# A nanobody against a Capnocytophaga aspartyl protease

The target was an aspartyl protease from Capnocytophaga.

Target sequence: MGHTLKKFLIKKKGYVSVSLESIDTLHFILYATVNGKSGRFILDTGASNTCIGENWADYFELIAERSEIRATGAGTDTLKTQTSVGNSLQIGDVIIKKQPLLIFDLSHINRALAEFGAEPVQGIIGADILLKKKAVIDYAQSQLYLQRR

Starting nanobody, numbered sequentially along the chain: QVQLQESGGGLVQAGGSLRLSCAASGRTFSSNGMGWFRQAPGKEREFVAAINWNGGLTKYVDSVKGRFTISRDNSKNTVYLEMNSLKPEDTAVYYCGATLLSSLVSGHPGFYAYWGQGTQVTVSS

Modelled complex:
Amino acid sequence: MGHTLKKFLIKKKGYVSVSLESIDTLHFILYATVNGKSGRFILDTGASNTCIGENWADYFELIAERSEIRATGAGTDTLKTQTSVGNSLQIGDVIIKKQPLLIFDLSHINRALAEFGAEPVQGIIGADILLKKKAVIDYAQSQLYLQRR
Amino acid sequence: QVQLQESGGGLVQAGGSLRLSCAASGRTFSSNGMGWFRQAPGKEREFVAAINWNGGLTKYVDSVKGRFTISRDNSKNTVYLEMNSLKPEDTAVYYCGATLLSSLVSGHPGFYAYWGQGTQVTVSS
């Protein structure tokens, strides 16, 4: 299945293949480049949005914006989310321009990874990218396929 | 931010049943992985059960397998722990936790970023 699927996706459907690193109880890790800077990312199919650890925002040259949703009425509070827009994200040969990225504190995840002897991650690749690029994940071959166009 | 509130604890006789609820509030957490932990007096907090974002994967500590069931209702932002055949050794404060890694099903508390206040479960012999 793996060689036949890979051949079909790459040759017939215009996909790019990206190798995944597998770790114990976590899903896959892959390398990606944000604004020209490389980082390690957890692949999380259930995460709605791709995010960057806040300690790495300067390294990736992100410009943070505060998103506010104000509920009107009886003294309701504003909900705030830090985001960055206009970023370039590259995974393998696939380049995604103007990619919105959320900025979160991932330090607890990296502390937990360190207890397993794993290198830190700089972010999480989520469903926003996977849906946009019609991703296929081959668990048996540890490959991620992204549609080039 | 996610805020978590446990409920459903109480006093029950051995062999009885309880259902714990953990209600999550916050706009960004429709896809968190969730877990239950417990802490008995004089003991360290221990893992009980975990569930991924869509309920497709679960994990239990061996001592509760077959007796406890974790489940979730994402339309209500609530995770449940149904506890059957309760034993005195199940007596503890039960805490729910949430992880940003939606697909993670882990017993390691370090992956959980948000915690509730806890609910007391007391099982009398």

Every structure and binding effect that follows, however plausible, was computed rather than measured.

## The CDR3 loop and its neighbours

The first mutant changed the binder's Ser103 to Gly, and its affinity was estimated to be lower than that of the starting design, our first template. The serine, in CDR3, had touched the target's His27 and hydrogen-bonded to its Asp44 through both backbone and side chain. With glycine, no reliable bound structure emerged. Losing the hydroxyl and loosening the loop may both have mattered.

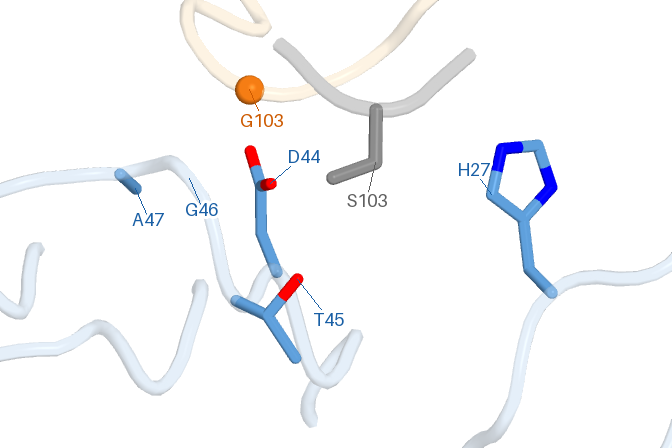
Ser103 to Gly near target His27 and Asp44 to Ala47, with the old side chain gray, the new one orange and target residues blue. Throughout, dashed lines are the polar contacts of just the one model drawn; the text follows the consensus of the predictions, so the two can differ.

Next came Tyr114 to Pro, at the end of CDR3, and this mutant was predicted to bind more strongly. Neither residue made lasting contact with the target, but the nanobody shifted. In its CDR1, Ser31 gained hydrogen bonds to target Ser48 and Arg27 reached target Thr81, while Ser103 in CDR3 lost its backbone bond to Asp44. Proline restricts the backbone, so it perhaps acted through the shape of the loop. This became the template.

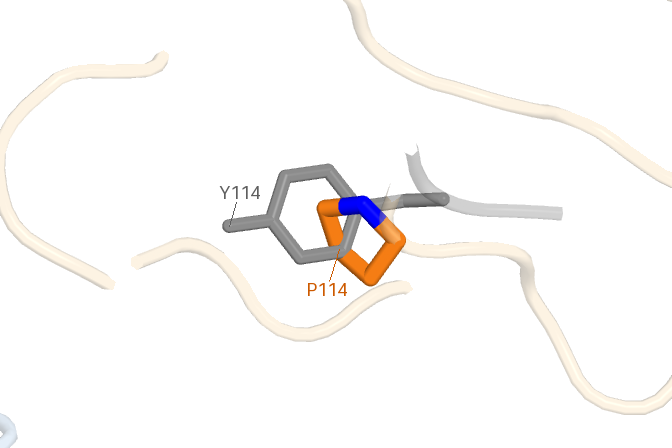
Tyr114 to Pro, with no target residue near enough to be drawn.

Together, Trp53 to Phe, Ser102 to Pro and Ala113 to Glu left the binder's predicted hold about as it was. In CDR2, Phe53 rested against target Gly46 as tryptophan had. Pro102 fitted against target Asp44, Gly46 and Ala47 but gave up the serine's hydrogen bonds to them, while Glu113 added one to target His108. The pose moved again, and gains and losses may have cancelled. We kept the template.

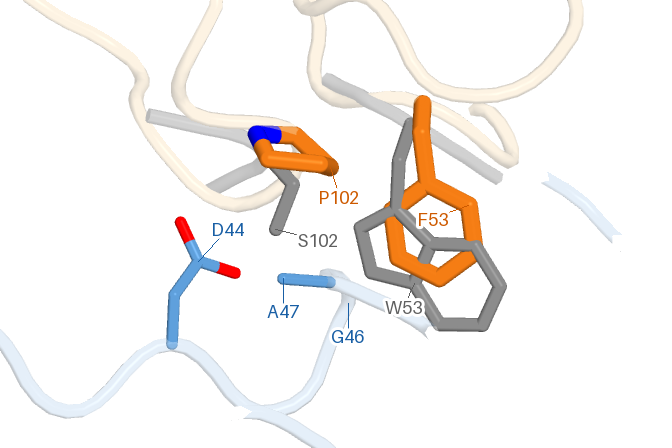
Ser102 to Pro and Trp53 to Phe, with target Asp44, Gly46 and Ala47.

With Arg27 to Pro, Trp53 to Phe and Ala113 to Glu, computed binding improved. Arg27 had lain against target Thr81 and Leu102, whereas the proline met target Ile69. Phe53 stayed by Gly46, and Glu113 again bonded to target His108, despite the like charge of target Asp105 nearby. The binder's Ser103 also recovered its backbone bond to Asp44. No single mutation could be credited, and all three entered the template.

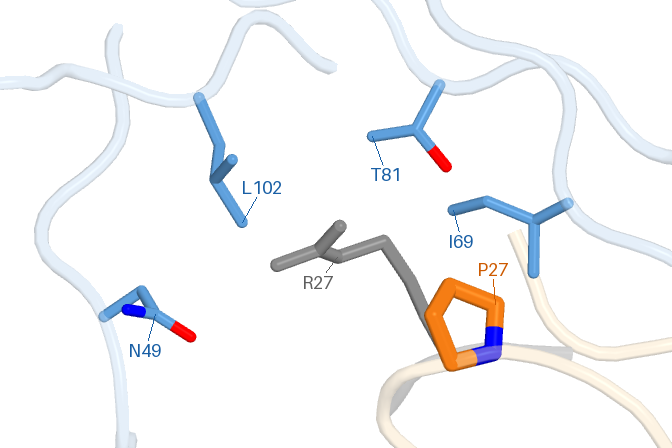
Arg27 to Pro, with target Asn49, Ile69, Thr81 and Leu102.

## The helix and the strands around Asp44

We then had Leu100 to Thr, Phe111 to Ser and Glu113 to Thr, and the predicted consequence was greatly weakened binding. Leu100 had touched target Phe104 and Ile109, and Glu113 had bonded to target His108. Phe111 had covered target Thr25 and the helix residues Ile109, Ala112, Leu113 and Phe116. With small polar replacements, the complex could not be placed with confidence, plausibly because that largely hydrophobic surface had lost its partners.

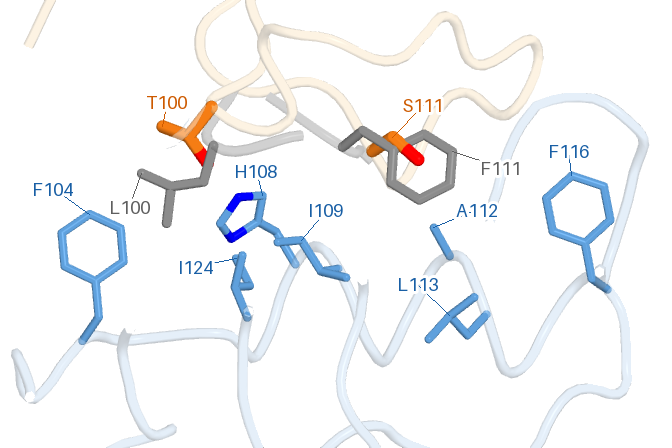
Phe111 to Ser and Leu100 to Thr, with target Phe104, Ile109, Ala112, Leu113 and Phe116.

For Gly26 to Ile with Leu104 to Tyr, affinity was estimated to be higher than the template's. The binder's position 26 only grazed the target before and after. Its Leu104 had touched target Leu26 and His27, but the tyrosine lay against His27, Ile42 and Asp44 and hydrogen-bonded to the backbone of target Phe28 and Leu43. Asn77, in the nanobody framework, also gained a bond to the backbone of target Thr72.

Tyrosine offers a broad ring with a polar tip, which seemed to suit this site, although it was not tested alone. Both mutations joined the template.

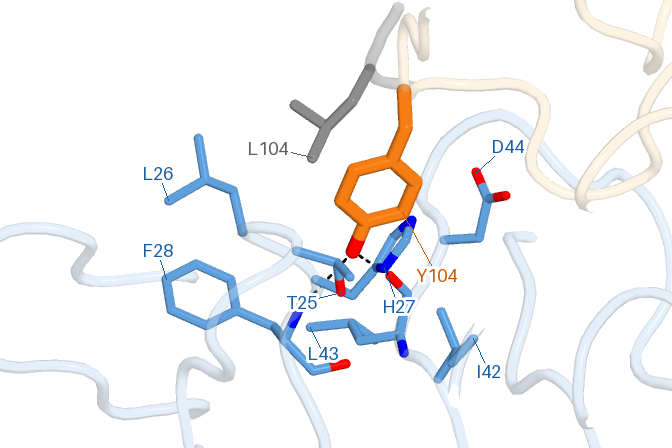
Leu104 to Tyr, with target Leu26, His27, Phe28, Ile42, Leu43 and Asp44.

The mutant combining Tyr104 to Trp and Phe111 to Leu was expected to bind far less strongly. Trp104 kept contact with target His27 and Asp44 but lost Ile42 and the tyrosine's hydrogen bonds. Leu111 reached only Ala112, where phenylalanine had stretched from Thr25 and His27 across the helix. Either loss could have been responsible.

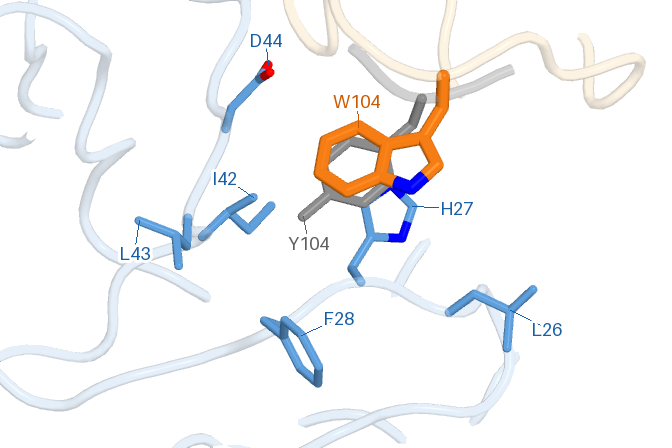
Tyr104 to Trp, with target Leu26, His27, Phe28, Ile42, Leu43 and Asp44.

Ser102 to Thr with Tyr104 to Phe left the modelled hold much looser than the template's. Threonine preserved the serine's hydrogen bonds to target Asp44, Gly46 and Ala47. The binder's new phenylalanine, lacking a hydroxyl, made no bonds to the target backbone and touched only His27. That pointed toward position 104, though a cost from threonine's extra methyl group could not be excluded.

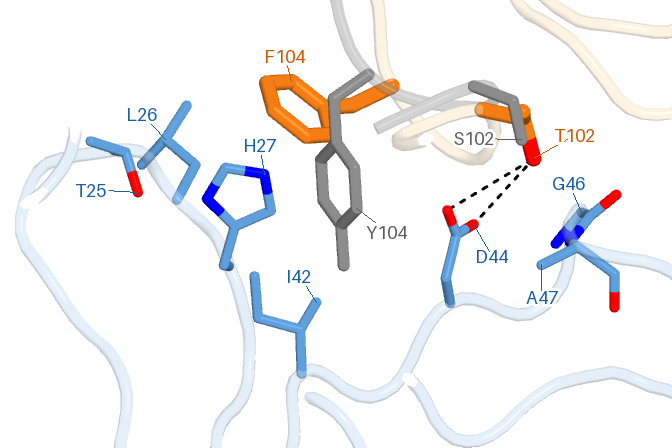
Ser102 to Thr and Tyr104 to Phe, with target His27, Ile42, Asp44, Gly46 and Ala47.

Under Ser102 to Trp and Tyr104 to His, predicted binding was severely impaired. Trp102 spread over target Asp44, Gly46, Ala47 and Ile124, but of the serine's hydrogen bonds it retained only the backbone one to Asp44. His104, shorter than tyrosine, touched just target His27. The binder's Leu100 and Leu101 lost contacts too, so the bulky tryptophan may have disturbed its neighbours.

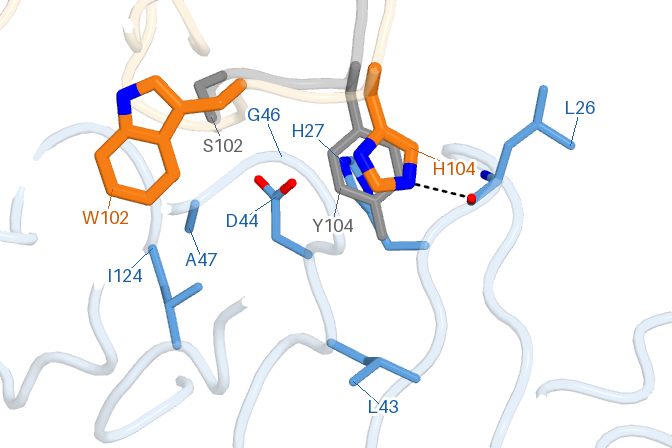
Ser102 to Trp and Tyr104 to His, with target His27, Leu43, Asp44, Gly46, Ala47 and Ile124.

Then came Tyr104 to Trp by itself, and the computed consequence was roughly preserved binding. Tryptophan lay against target His27, Ile42 and Asp44, and a hydrogen bond to the backbone of target Leu26 replaced those to Phe28 and Leu43. Apparently either large ring with a hydrogen-bond donor could serve. This also implicated Phe111 to Leu in the earlier result for that pair. The template kept its tyrosine.

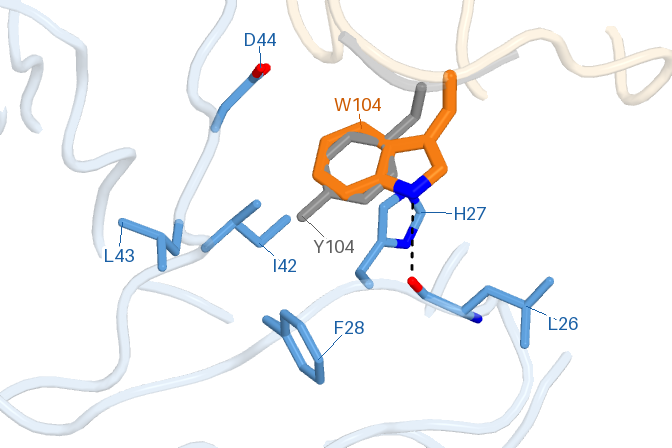
Tyr104 to Trp, with target Leu26, His27, Phe28, Ile42, Leu43 and Asp44.

## The CDR3 stretch from Leu100 to Ser103

For Leu100 to Val, the estimated affinity was close to the template's. Leucine had touched target Phe104, and valine met target Ile109 instead, trading one hydrophobic partner for another. The binder's Ser102 lost its side-chain bond to Asp44 and its bond to Ala47, at no evident overall cost. Leucine stayed.

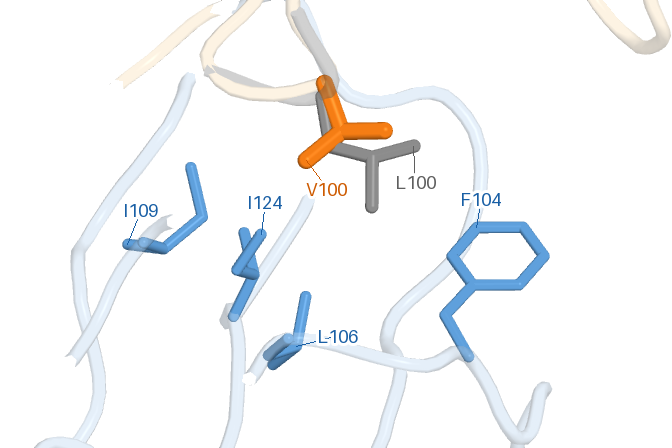
Leu100 to Val, with target Phe104, Leu106, Ile109 and Ile124.

A mutant carrying Phe53 to Val, Leu101 to Phe and Ser103 to Gly was predicted to bind much less strongly. Val53 still touched target Gly46, and Phe101 kept the leucine's partners, target His27, Ile42, Ile109 and Ile124. Gly103, however, held Asp44 only through its backbone, and the adjacent Ser102 lost most of its hydrogen bonds. Given the first mutant, glycine was a likely contributor, though the larger ring at 101 might also have displaced the loop.

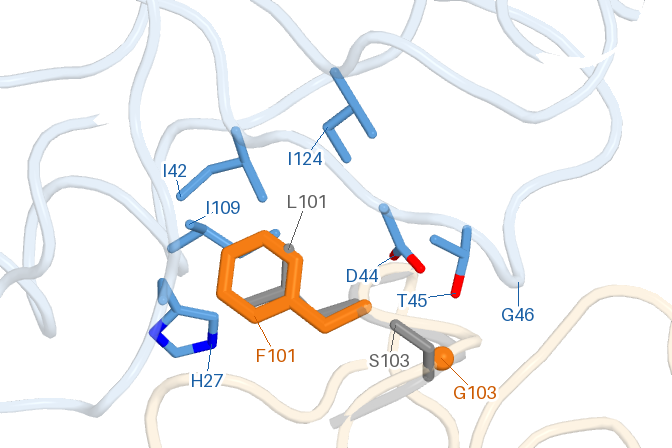
Leu101 to Phe and Ser103 to Gly, with target His27, Ile42, Asp44, Ile109 and Ile124.

Leu100 to Ile, Ser103 to Asp and Phe111 to Leu left the predicted grip far looser. Ile100 added target Ile109 and Ile124 to its contact with Phe104. Asp103 bonded to target Thr45, but lost the side-chain bond to Asp44 and brought a probable negative charge beside it. Leu111 reached only Ile109 and Ala112. The extra contacts at 100 apparently could not offset the other changes.

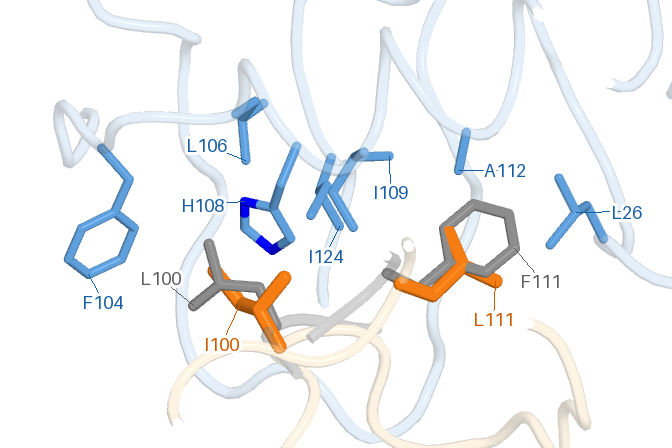
Phe111 to Leu and Leu100 to Ile, with target Phe104, His108, Ile109, Ala112 and Ile124.

## The face toward Ala112

With Gly110 to Tyr alone, modelled binding was greatly impaired. This CDR3 glycine had just brushed the target's His108, Ile109 and Ala112, and tyrosine sat against Ala112. The contacts did not explain so large a drop. There may have been little room beside the helix, or the loop may have needed a backbone shape that favors glycine.

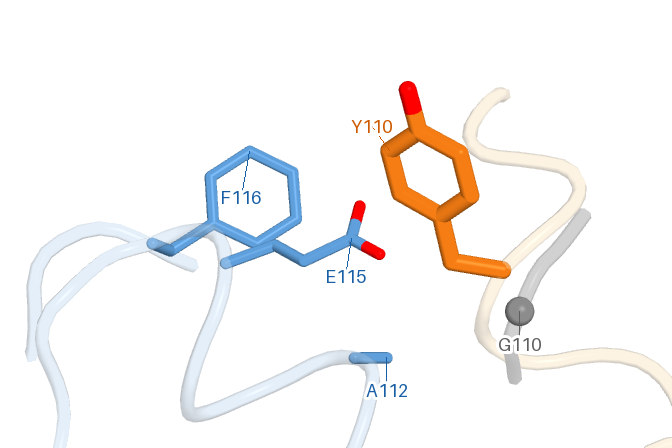
Gly110 to Tyr, with target Ala112, Glu115 and Phe116.

The next pair was Tyr104 to Val and Phe111 to Leu, and the expected consequence was much weaker binding. Val104 touched only target His27, with no polar group to reach the target backbone, and Leu111 again met only Ala112. Both aromatic residues had given way to smaller ones, presumably leaving their sites underfilled.

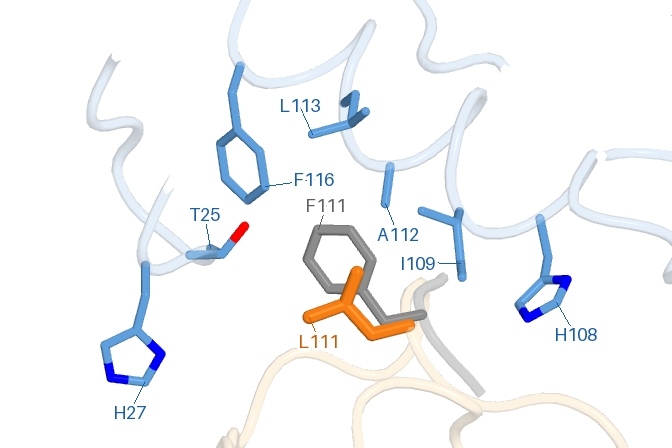
Phe111 to Leu, with target Thr25, His27, Ile109, Ala112, Leu113 and Phe116.

For Gly110 to Asn, affinity was estimated to be lower than the template's. Where glycine had made only glancing contact, asparagine touched target Ala112 and hydrogen-bonded to Glu115, while the binder's His108 lost its own contact with Ala112. The penalty was smaller than with tyrosine, as crowding would suggest, and the new bond did not make up for it.

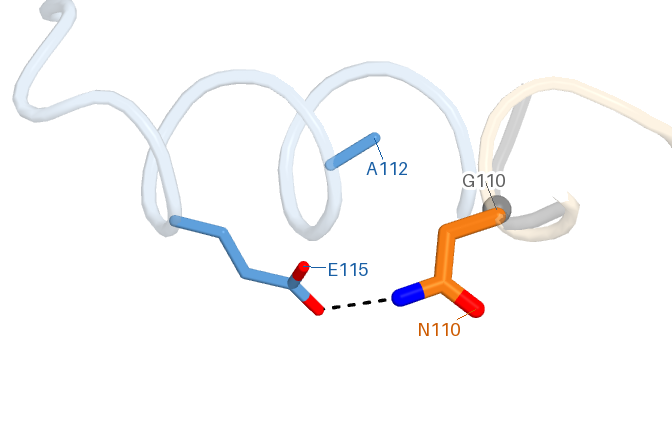
Gly110 to Asn, with target Ala112 and Glu115.

## The loop from Asp44 to Ala47

The mutant with Ile26 to Leu, Leu100 to Met and Ser102 to Leu was computed to bind far less strongly. The binder's position 26 still only skimmed target Ala71 and Leu79, and Met100 kept the contact with target Phe104. Its Leu102, though, hardly reached Asp44 and made none of the serine's hydrogen bonds. A bulky nonpolar group in this polar spot was the likeliest explanation, though it was not isolated.

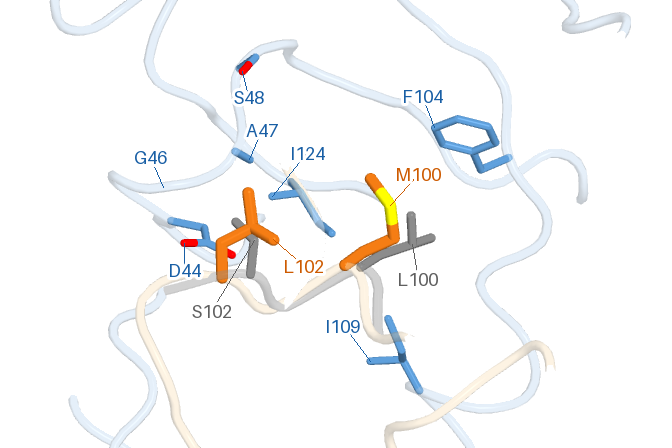
Leu100 to Met and Ser102 to Leu, with target Asp44, Gly46, Ala47, Phe104 and Ile109.

Ser103 to Arg left the predicted hold looser than the template's. One might expect arginine to pair with target Asp44, but it bonded to Thr45 and lost the serine's bonds to the aspartate. The neighbouring Tyr104 also lost its contact with target Ile42 and its bond to Phe28. A well-placed small hydroxyl seemed to matter more here than an opposite charge.

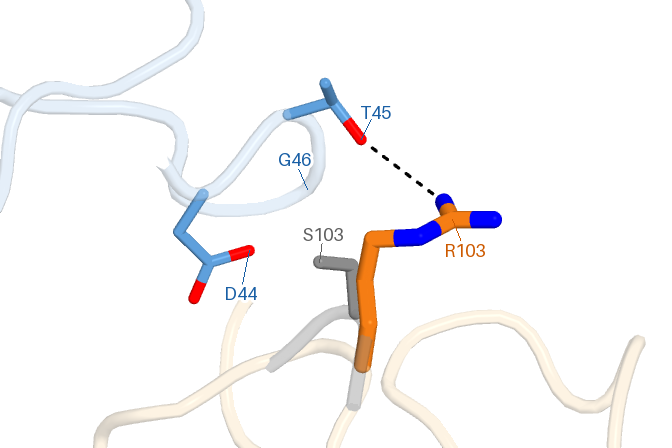
Ser103 to Arg, with target Asp44, Thr45 and Gly46.

## The whole interface

The best design was therefore the template carrying Gly26 to Ile, Arg27 to Pro, Trp53 to Phe, Leu104 to Tyr, Ala113 to Glu and Tyr114 to Pro. Its predicted binding was far better than at the start, and its interface was modelled with confidence.

Final sequence: QVQLQESGGGLVQAGGSLRLSCAASIPTFSSNGMGWFRQAPGKEREFVAAINFNGGLTKYVDSVKGRFTISRDNSKNTVYLEMNSLKPEDTAVYYCGATLLSSYVSGHPGFYEPWGQGTQVTVSS

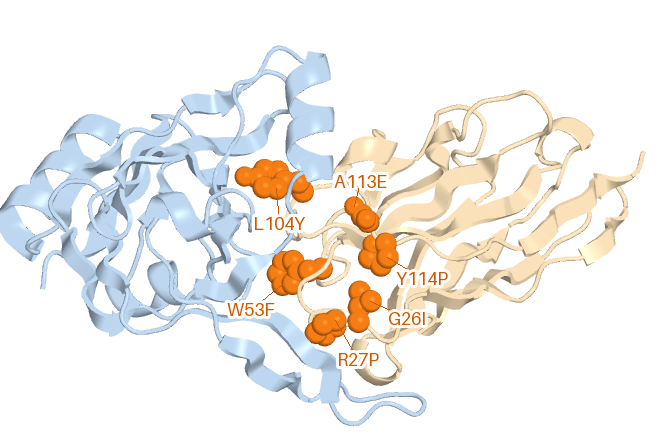
The final complex, with the target pale blue, the binder pale orange and side chains that differ from the start as orange spheres.

So what did this target want from a binder? The predictions favored an interface carried by CDR3, with small serines at 102 and 103 bonding to target Asp44 and its loop. At 104 they favored a large ring able to donate a hydrogen bond to the target backbone, either tyrosine or tryptophan. Hydrophobic contact came from leucine or valine at 100, from Leu101 against target Ile42, Ile109 and Ile124, and from Phe111 across the helix.

Around that core, the binder's His108 bonded to target Glu115 and its Glu113 to target His108, with Ser31 and Asn77 adding hydrogen bonds elsewhere. Proline at 114 was favored without any steady target contact.

The predictions argued against replacing Gly110, shrinking Phe111, or putting glycine or a charged residue at 103. More tentatively, since these came only in combinations, they disfavored bulk at 102 and phenylalanine, histidine or valine at 104.